The starting design is a nanobody against a BolA family transcriptional regulator from Enterobacterales.

Target: MKNSEIQKLLMTSLPLDKVYVDSDDNHHFKIVAIGEIFNKLNYVQKQQLIYQPLAKYISDQTIHAVSIKTYTPKEWSYNKKLM

Starting design: QVQLVESGGGSVQAGGSLRLSCAASGNTSNIFLLGWFRQAPGKEREGVAALIALIGYPYYADSVKGRFTVSLDNAKNTVYLQMNSLKPEDTALYYCAAVLDPSDGGPLSPLAYDYWGQGTQVTVSA

This is the structural model for those sequences.
């Protein structure tokens, strides 16, 4: 599965400001999701929210694993200064 | 498999209110989106409101913002559409819909939904 396909699915399915997807092998993906919605969610809800649209692709092994990091736009702005 | 049963439709005068209900049964724990759609005679089915089941995040068509409210009672597996300030243009057959595995169609696109109820008629007279 391509990075752009995952990005499009997440941006279409969820109220996110931005999604970054990185993978070396098109099977293991690092996902960064940015959105105001994360202000209202606990850690488990943040993970589940991103995982749920991907669940069928993980189940059928199109995606082998995901690593999910979530940020509000404010948190992401601070994180960019440190990068 | 998900089954959806709508209720609460009827006739009301412009400015009135109705509340639609949609009871979900079957594989309800894996529902990603719940949505309300409508179809007037001679028109295509259109998205009215939807929510992300996990977190209750709502979406609204511009034509109903501020007038309609979508909500979910997780304990009863029932999604509601509160319709206030009804207009004759709101007259339609209203459908409840659900999807487990979302596509890139978006929450107010009927193409994004796999499971549909039978519909409930809403008629708003001038």
């Amino acid at each position: 599965m391509k990075n752009s396909e995952i990005q499009k699915l997440l941006m279409t399915s969820l109220p996110l400001d931005k999604v970054y997807v990185d993978s070396d092998d098109n099977h293991h993906f690092k996902i960064v999701a940015i959105g105001e919605i994360f202000n209202k969610l606990n850690y488990v809800q943040k993970q589940q929210l991103i995982y749920q649209p991907l669940a069928k692709y993980i189940s059928d092994q199109t995606i082998h694993a995901v690593s999910i990091k979530t940020y509000t736009p404010k948190e992401w702005s601070y994180n960019k200064k440190l990068m | 498999q998900v089954q959806l049963v709508e209720s609460g439709g009827g006739s009301v005068q412009a400015g009135g209110s109705l509340r639609l209900s949609c009871a979900a049964s079957g594989n309800t724990s894996n529902i990603f989106l719940l949505g309300w759609f409508r179809q007037a005679p001679g028109k295509e089915r259109e998205g009215v409101a939807a929510l992300i089941a996990l977190i209750g995040y709502p979406y609204y068509a511009d034509s109903v913002k501020g007038r309609f409210t979508v909500s979910l009672d997780n304990a009863k597996n029932t999604v509601y559409l509160q319709m206030n300030s009804l207009k004759p243009e709101d007259t339609a057959l209203y459908y409840c819909a659900a999807v487990l595995d979302p596509s890139d169609g978006g929450p107010l696109s009927p193409l994004a939904y796999d499971y549909w109820g039978q519909g409930t008629q809403v008629t708003v007279s001038a």

Numbering is sequential along each chain, with no antibody scheme. From CDR1, F32 rests against target S13, L14, Q52 and P53. From CDR2, I52, L54, I55 and Y57 cover a largely hydrophobic patch formed by target P15, I37, L41, Q48 and L49. From CDR3, D101, P102 and D104 reach target helices around K8, S13, P53 and K56.

All structures and binding effects here are computed, and none has been measured. Each trial mutates the best binder so far, called the reference, and is compared with it.

## Trial 1: F32Y+L54P+Y59W

F32 lies against target S13, L14, Q52 and P53, L54 meets Q48 and L49, and Y59 grazes S13 through P15. Computed binding goes down sharply, and the model cannot place the variant reliably. An added hydroxyl may crowd position 32, or proline may distort CDR2, but these effects cannot be separated.

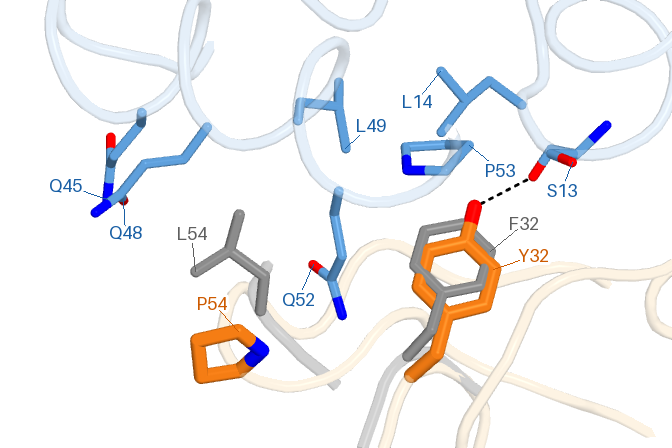
F32Y and L54P near target S13, L14, Q48, L49, Q52 and P53, with old side chains gray, new ones orange and target residues blue. The close-ups each come from a single predicted structure, whose polar contacts are dashed; a bond that most other predictions lack is treated as absent in the text.

## Trial 2: I31Y+G105A

The backbone of I31 hydrogen-bonds to target Q52, and G105 brushes T12. The variant comes out far behind in the prediction. The hydrogen bond survives, but A105 has no stable contact, F32 loses target P53, and P102 loses S13. These indirect losses suggest that the loops shift.

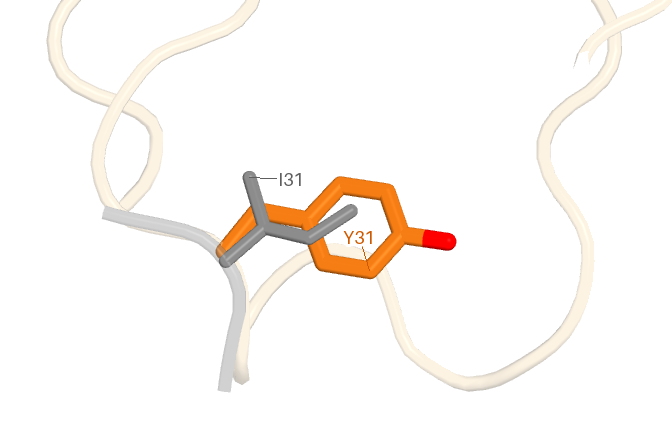
I31Y, with no target residue near enough to draw.

## Trial 3: F32E+I55V

F32 occupies the site around target L14 and P53, while I55 covers I37, L41 and L49. By the model, this pair is much less likely to bind, and no dependable pose emerges. Burying a carboxylate in place of a ring is probably costly, and the shorter valine may leave a gap.

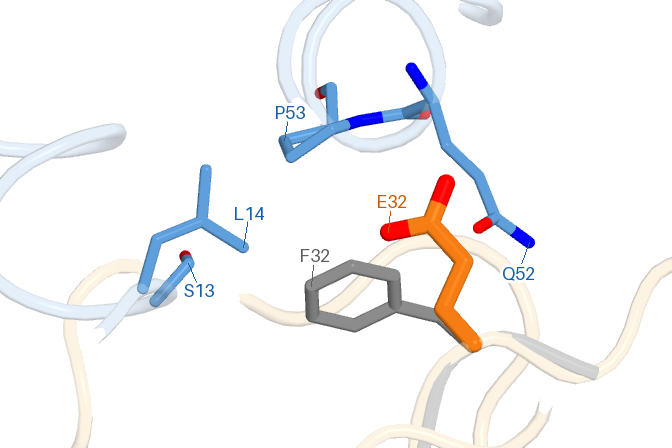
F32E, laid onto the earlier design's pose, beside target S13, L14, Q52 and P53.

## Trial 4: D101F+S103N+D104L

In CDR3, D101 touches target K56, S103 skims L9, T12 and S13, and D104 forms a salt bridge with K8. Predicted affinity increases, and this becomes the reference. F101 and N103 keep the same partners, while L104 gives up the salt bridge and lies against K8 and L9. Lysine's carbon chain can accept nonpolar neighbours, and exposed salt bridges are often worth little, though no single mutation can take the credit.

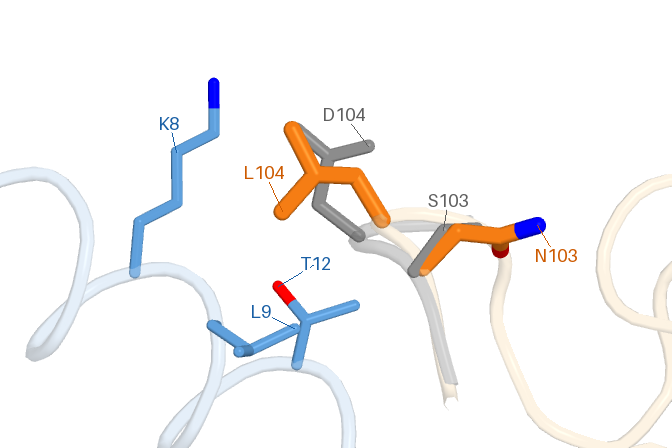
D104L and S103N beside target K8, L9 and T12.

## Trial 5: Y57I+L104F

Binder Y57 spans target P15 and I37, and L104 contacts K8 and L9. In silico, the variant underperforms badly. F104 adds target E5, but I57 no longer reaches P15, and binder I55 loses I37. A loosened CDR2 patch is a plausible cause.

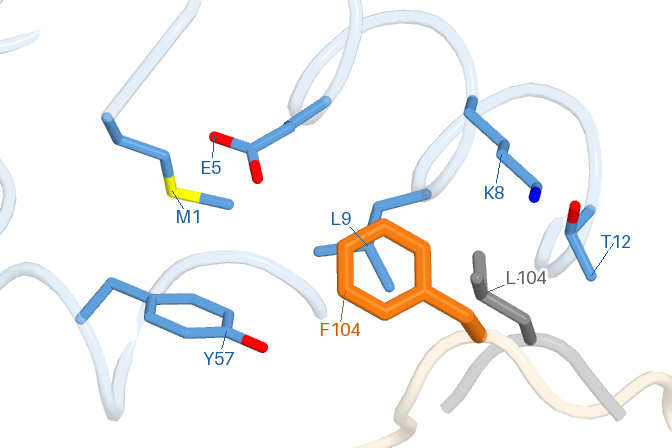
L104F among target M1, E5, K8, L9, T12 and Y57.

## Trial 6: N30T+Y59V+F101W

N30 grazes target Q52, Y59 skims S13 through P15, and F101 rests on K56. Predicted affinity decreases steeply. T30 still grazes Q52, W101 adds A55, and V59 retains only a light touch on P15. Such small contact changes do not explain the drop, although Y59 might help support CDR2.

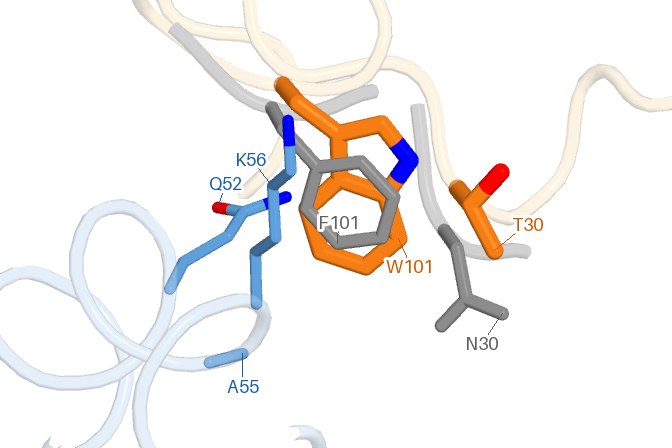
F101W and N30T near target Q52, A55 and K56.

## Trial 7: S29F+L104F

S29 has no lasting target contact, and L104 sits against K8 and L9. Computed binding stays about level, so the reference is kept. F29 finds no partner, and F104 keeps both of leucine's. Phenylalanine thus seems tolerated at 104, which points to Y57I as the likelier problem in trial 5.

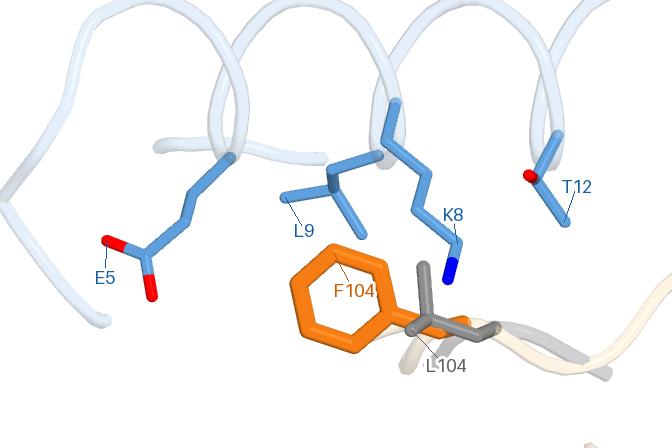
L104F beside target E5, K8, L9 and T12.

## Trial 8: I52Y+Y57S

I52 and Y57 both touch target P15, and Y57 also reaches I37. The pair falls far behind in the prediction, with no trustworthy placement on the target. Serine removes a ring of the kind that stacks well on proline, and tyrosine at 52 may be too bulky.

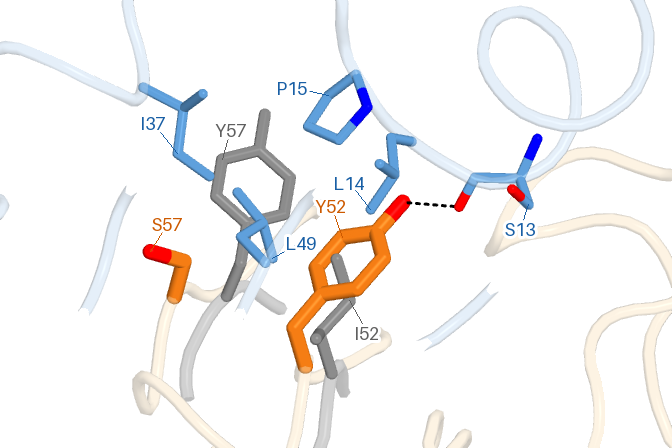
I52Y and Y57S near target S13, L14, P15, I37 and L49.

## Trial 9: I52L+I55L+Y57W

Together, these CDR2 residues cover target P15, I37, L41 and L49. Computed binding goes down by a wide margin. Yet all three keep their partners, and L52 adds L14, so the contacts do not account for the result. The patch may need particular shapes as well as hydrophobicity.

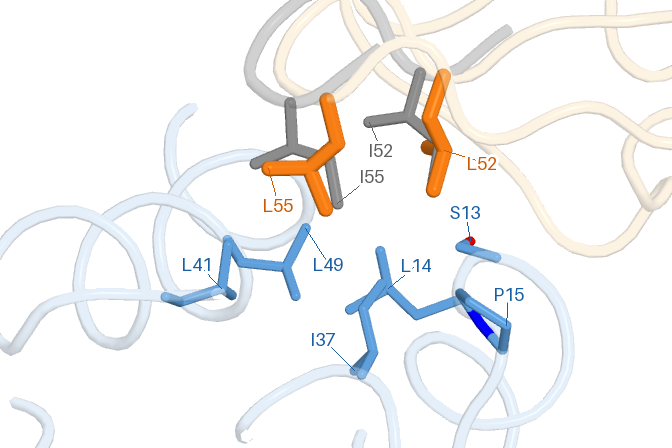
I55L and I52L against target S13, L14, P15, I37, L41 and L49.

## Trial 10: N30K+Y57L

N30 lightly touches target Q52, while Y57 lies across P15 and I37. The model rates the variant far less likely to bind. K30 and L57 retain those contacts, but binder I52 loses P15. Tyrosine may help hold its neighbours in place, as trial 5 also suggests.

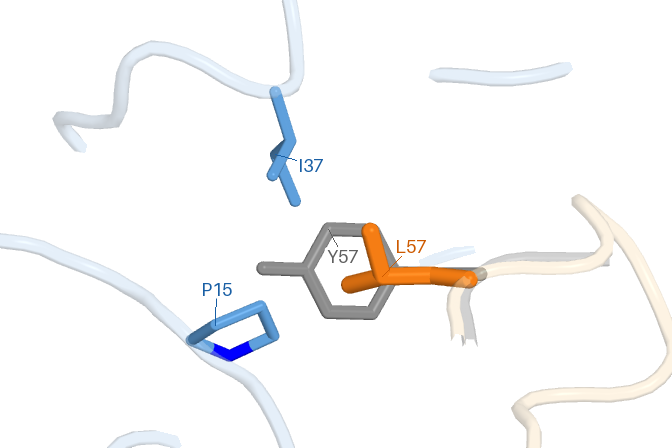
Y57L beside target P15 and I37.

## Trial 11: I55M+Y57W+G105L

I55 meets target I37, L41 and L49, Y57 meets P15 and I37, and G105 brushes T12. This combination heavily underperforms in silico. M55 loses L49, W57 adds E36, and L105 remains marginal. Flexible methionine may fill the patch less well than isoleucine, and the larger ring at 57 may disturb the fit.

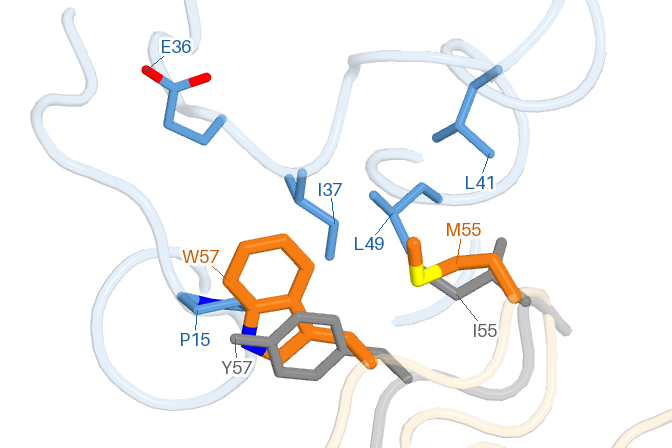
I55M and Y57W against target P15, E36, I37, L41 and L49.

## Trial 12: L34Y+G105S

L34 makes no persistent target contact, and G105 only skims T12. The pair comes out ahead in the prediction and becomes the reference. Y34 stays off the target and S105 still skims T12, so contacts offer no explanation. Better internal support for the loops is one possibility.

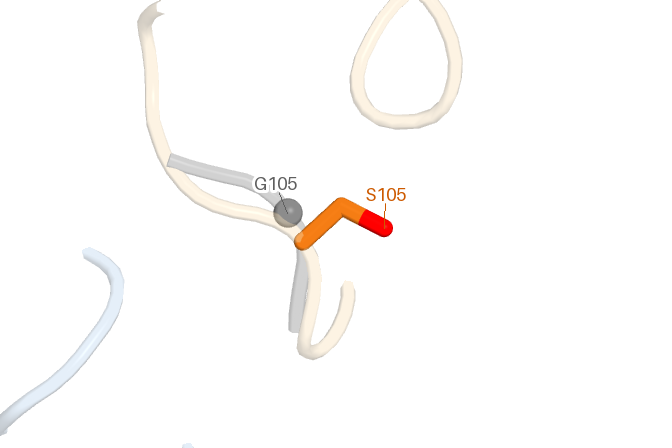
G105S, with no target residue within drawing range.

## Trial 13: F101D+L104N

F101 rests on target K56, and L104 on K8 and L9. Predicted affinity is essentially unchanged, and the reference stands. D101 keeps K56, while N104 touches only K8. Both positions appear to accept polar residues, which cautions against attributing the gain in trial 4 to hydrophobicity alone.

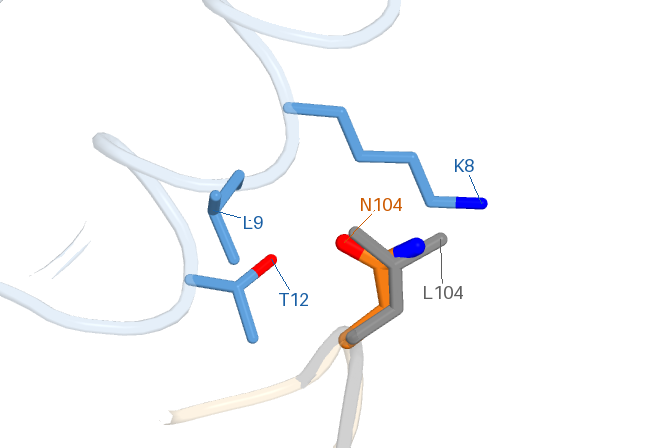
L104N near target K8, L9 and T12.

## Trial 14: L33R+L100I

Neither L33 in CDR1 nor L100 in CDR3 touches the target consistently. Computed binding goes up, and both mutations are carried forward. R33 now grazes target S13, while I100 remains out of contact. So light a touch explains little, and the benefit may lie in loop positioning.

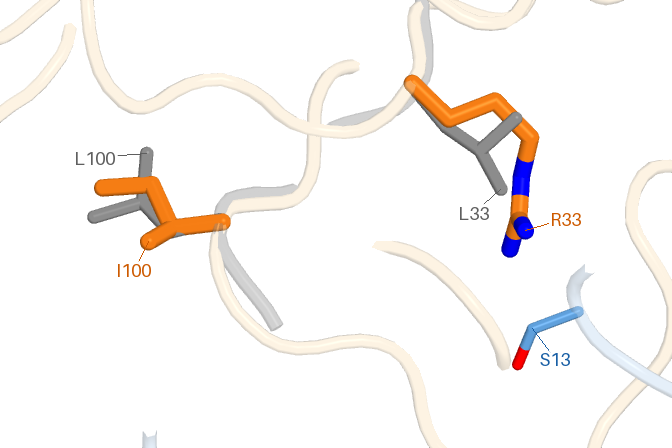
L33R and L100I, with target S13.

## Trial 15: N30S+F101W+L104V

N30 brushes target Q52, F101 now covers A55 and K56, and L104 meets K8 and L9. The variant draws level in the prediction, leaving the reference in place. S30 and V104 keep their contacts, and W101 retains only K56. This tolerance makes Y59V a stronger suspect in trial 6, though N30T and the different background leave doubt.

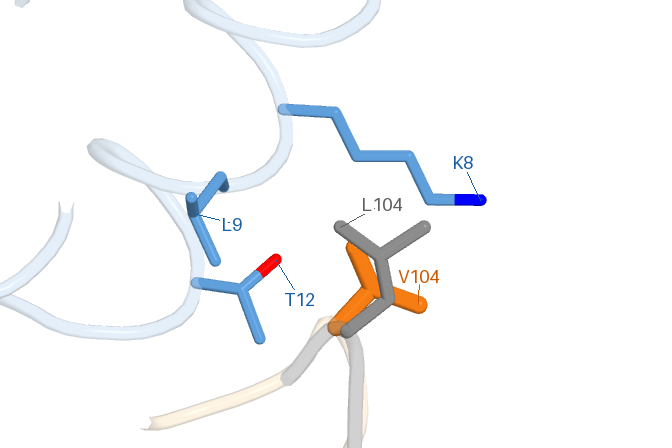
L104V beside target K8, L9 and T12.

## Trial 16: L54F+L104G

L54 lies against target Q48 and L49, and L104 against K8 and L9. Predicted affinity decreases. F54 adds Q45, while G104 trades side-chain packing for a backbone hydrogen bond to T12. The ring may fit less snugly, or glycine may leave CDR3 too flexible.

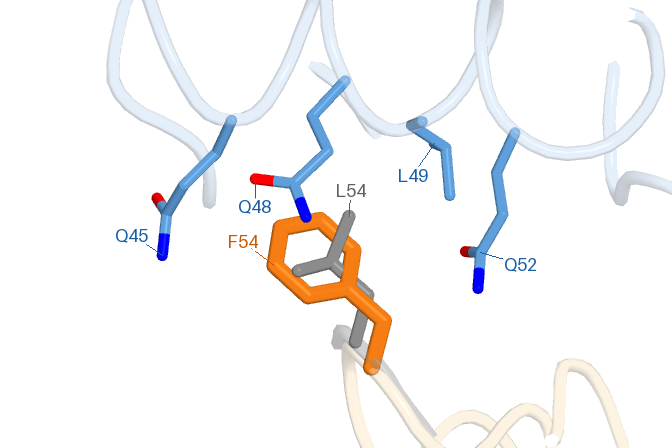
L54F near target Q45, Q48, L49 and Q52.

## Trial 17: F32T+L104N

F32 contacts target S13, L14, Q52 and P53, and L104 contacts K8 and L9. By the model, the variant is less likely to bind. T32 keeps only Q52, P102 loses S13, and L54 picks up Q52. N104 touches K8 and hydrogen-bonds to the backbone of L9. Since L104N appeared tolerated in trial 13, losing the ring at 32 is the likelier cause.

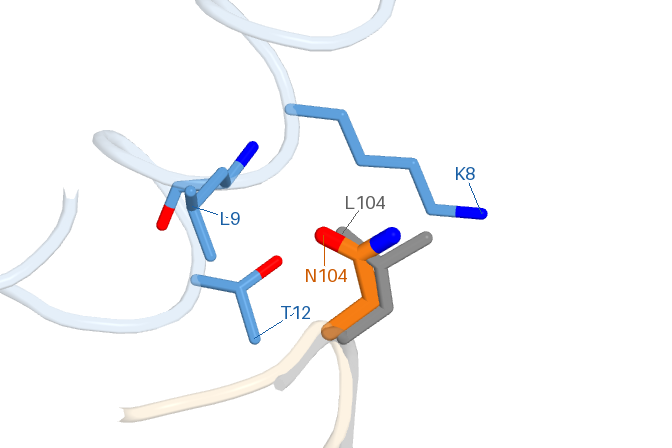
L104N beside target K8, L9 and T12.

## The final design and the target's preferences

The best design comes from trial 14 and carries L33R+L34Y+L100I+D101F+S103N+D104L+G105S. It far outperforms the start in silico, with a confidently modelled interface.

Final design: QVQLVESGGGSVQAGGSLRLSCAASGNTSNIFRYGWFRQAPGKEREGVAALIALIGYPYYADSVKGRFTVSLDNAKNTVYLQMNSLKPEDTALYYCAAVIFPNLSGPLSPLAYDYWGQGTQVTVSA

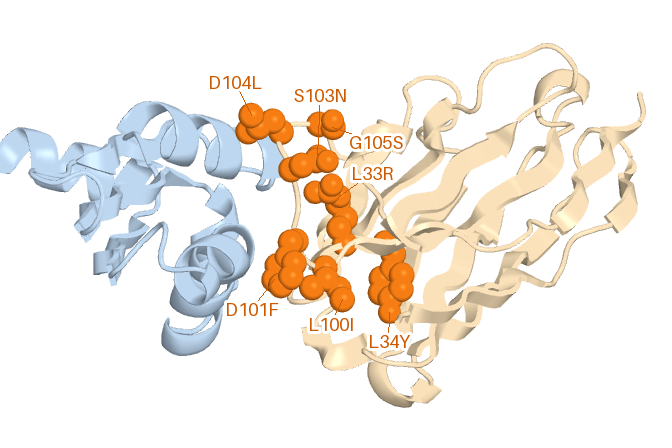
The final complex, with the target pale blue, the binder pale orange and side chains that differ from the start as orange spheres.

The predictions favor keeping the binder's nonpolar core. This means phenylalanine at 32 against target S13, L14, Q52 and P53, with P102 alongside on S13 and P53. In CDR2, it means branched aliphatic side chains, with I52 on L14 and P15, L54 on Q48 and L49, and I55 on I37, L41 and L49, plus the ring of Y57 across P15 and I37. Every variant altering 32, 52, 54, 55 or 57 loses predicted affinity, although each carries more than one mutation.

The CDR3 edge is more permissive in the model. Position 101, by target K56, accepts aromatic residues or aspartate. Position 104, by K8 and L9, accepts leucine, valine, phenylalanine or asparagine, and needs no salt bridge.

The predictions argue against small or charged residues at 32, against even conservative swaps in the CDR2 patch, and more tentatively against replacing Y59 or putting glycine at 104. They favor preserving the core while tuning the CDR1 and CDR3 positions around it, including those with little or no target contact.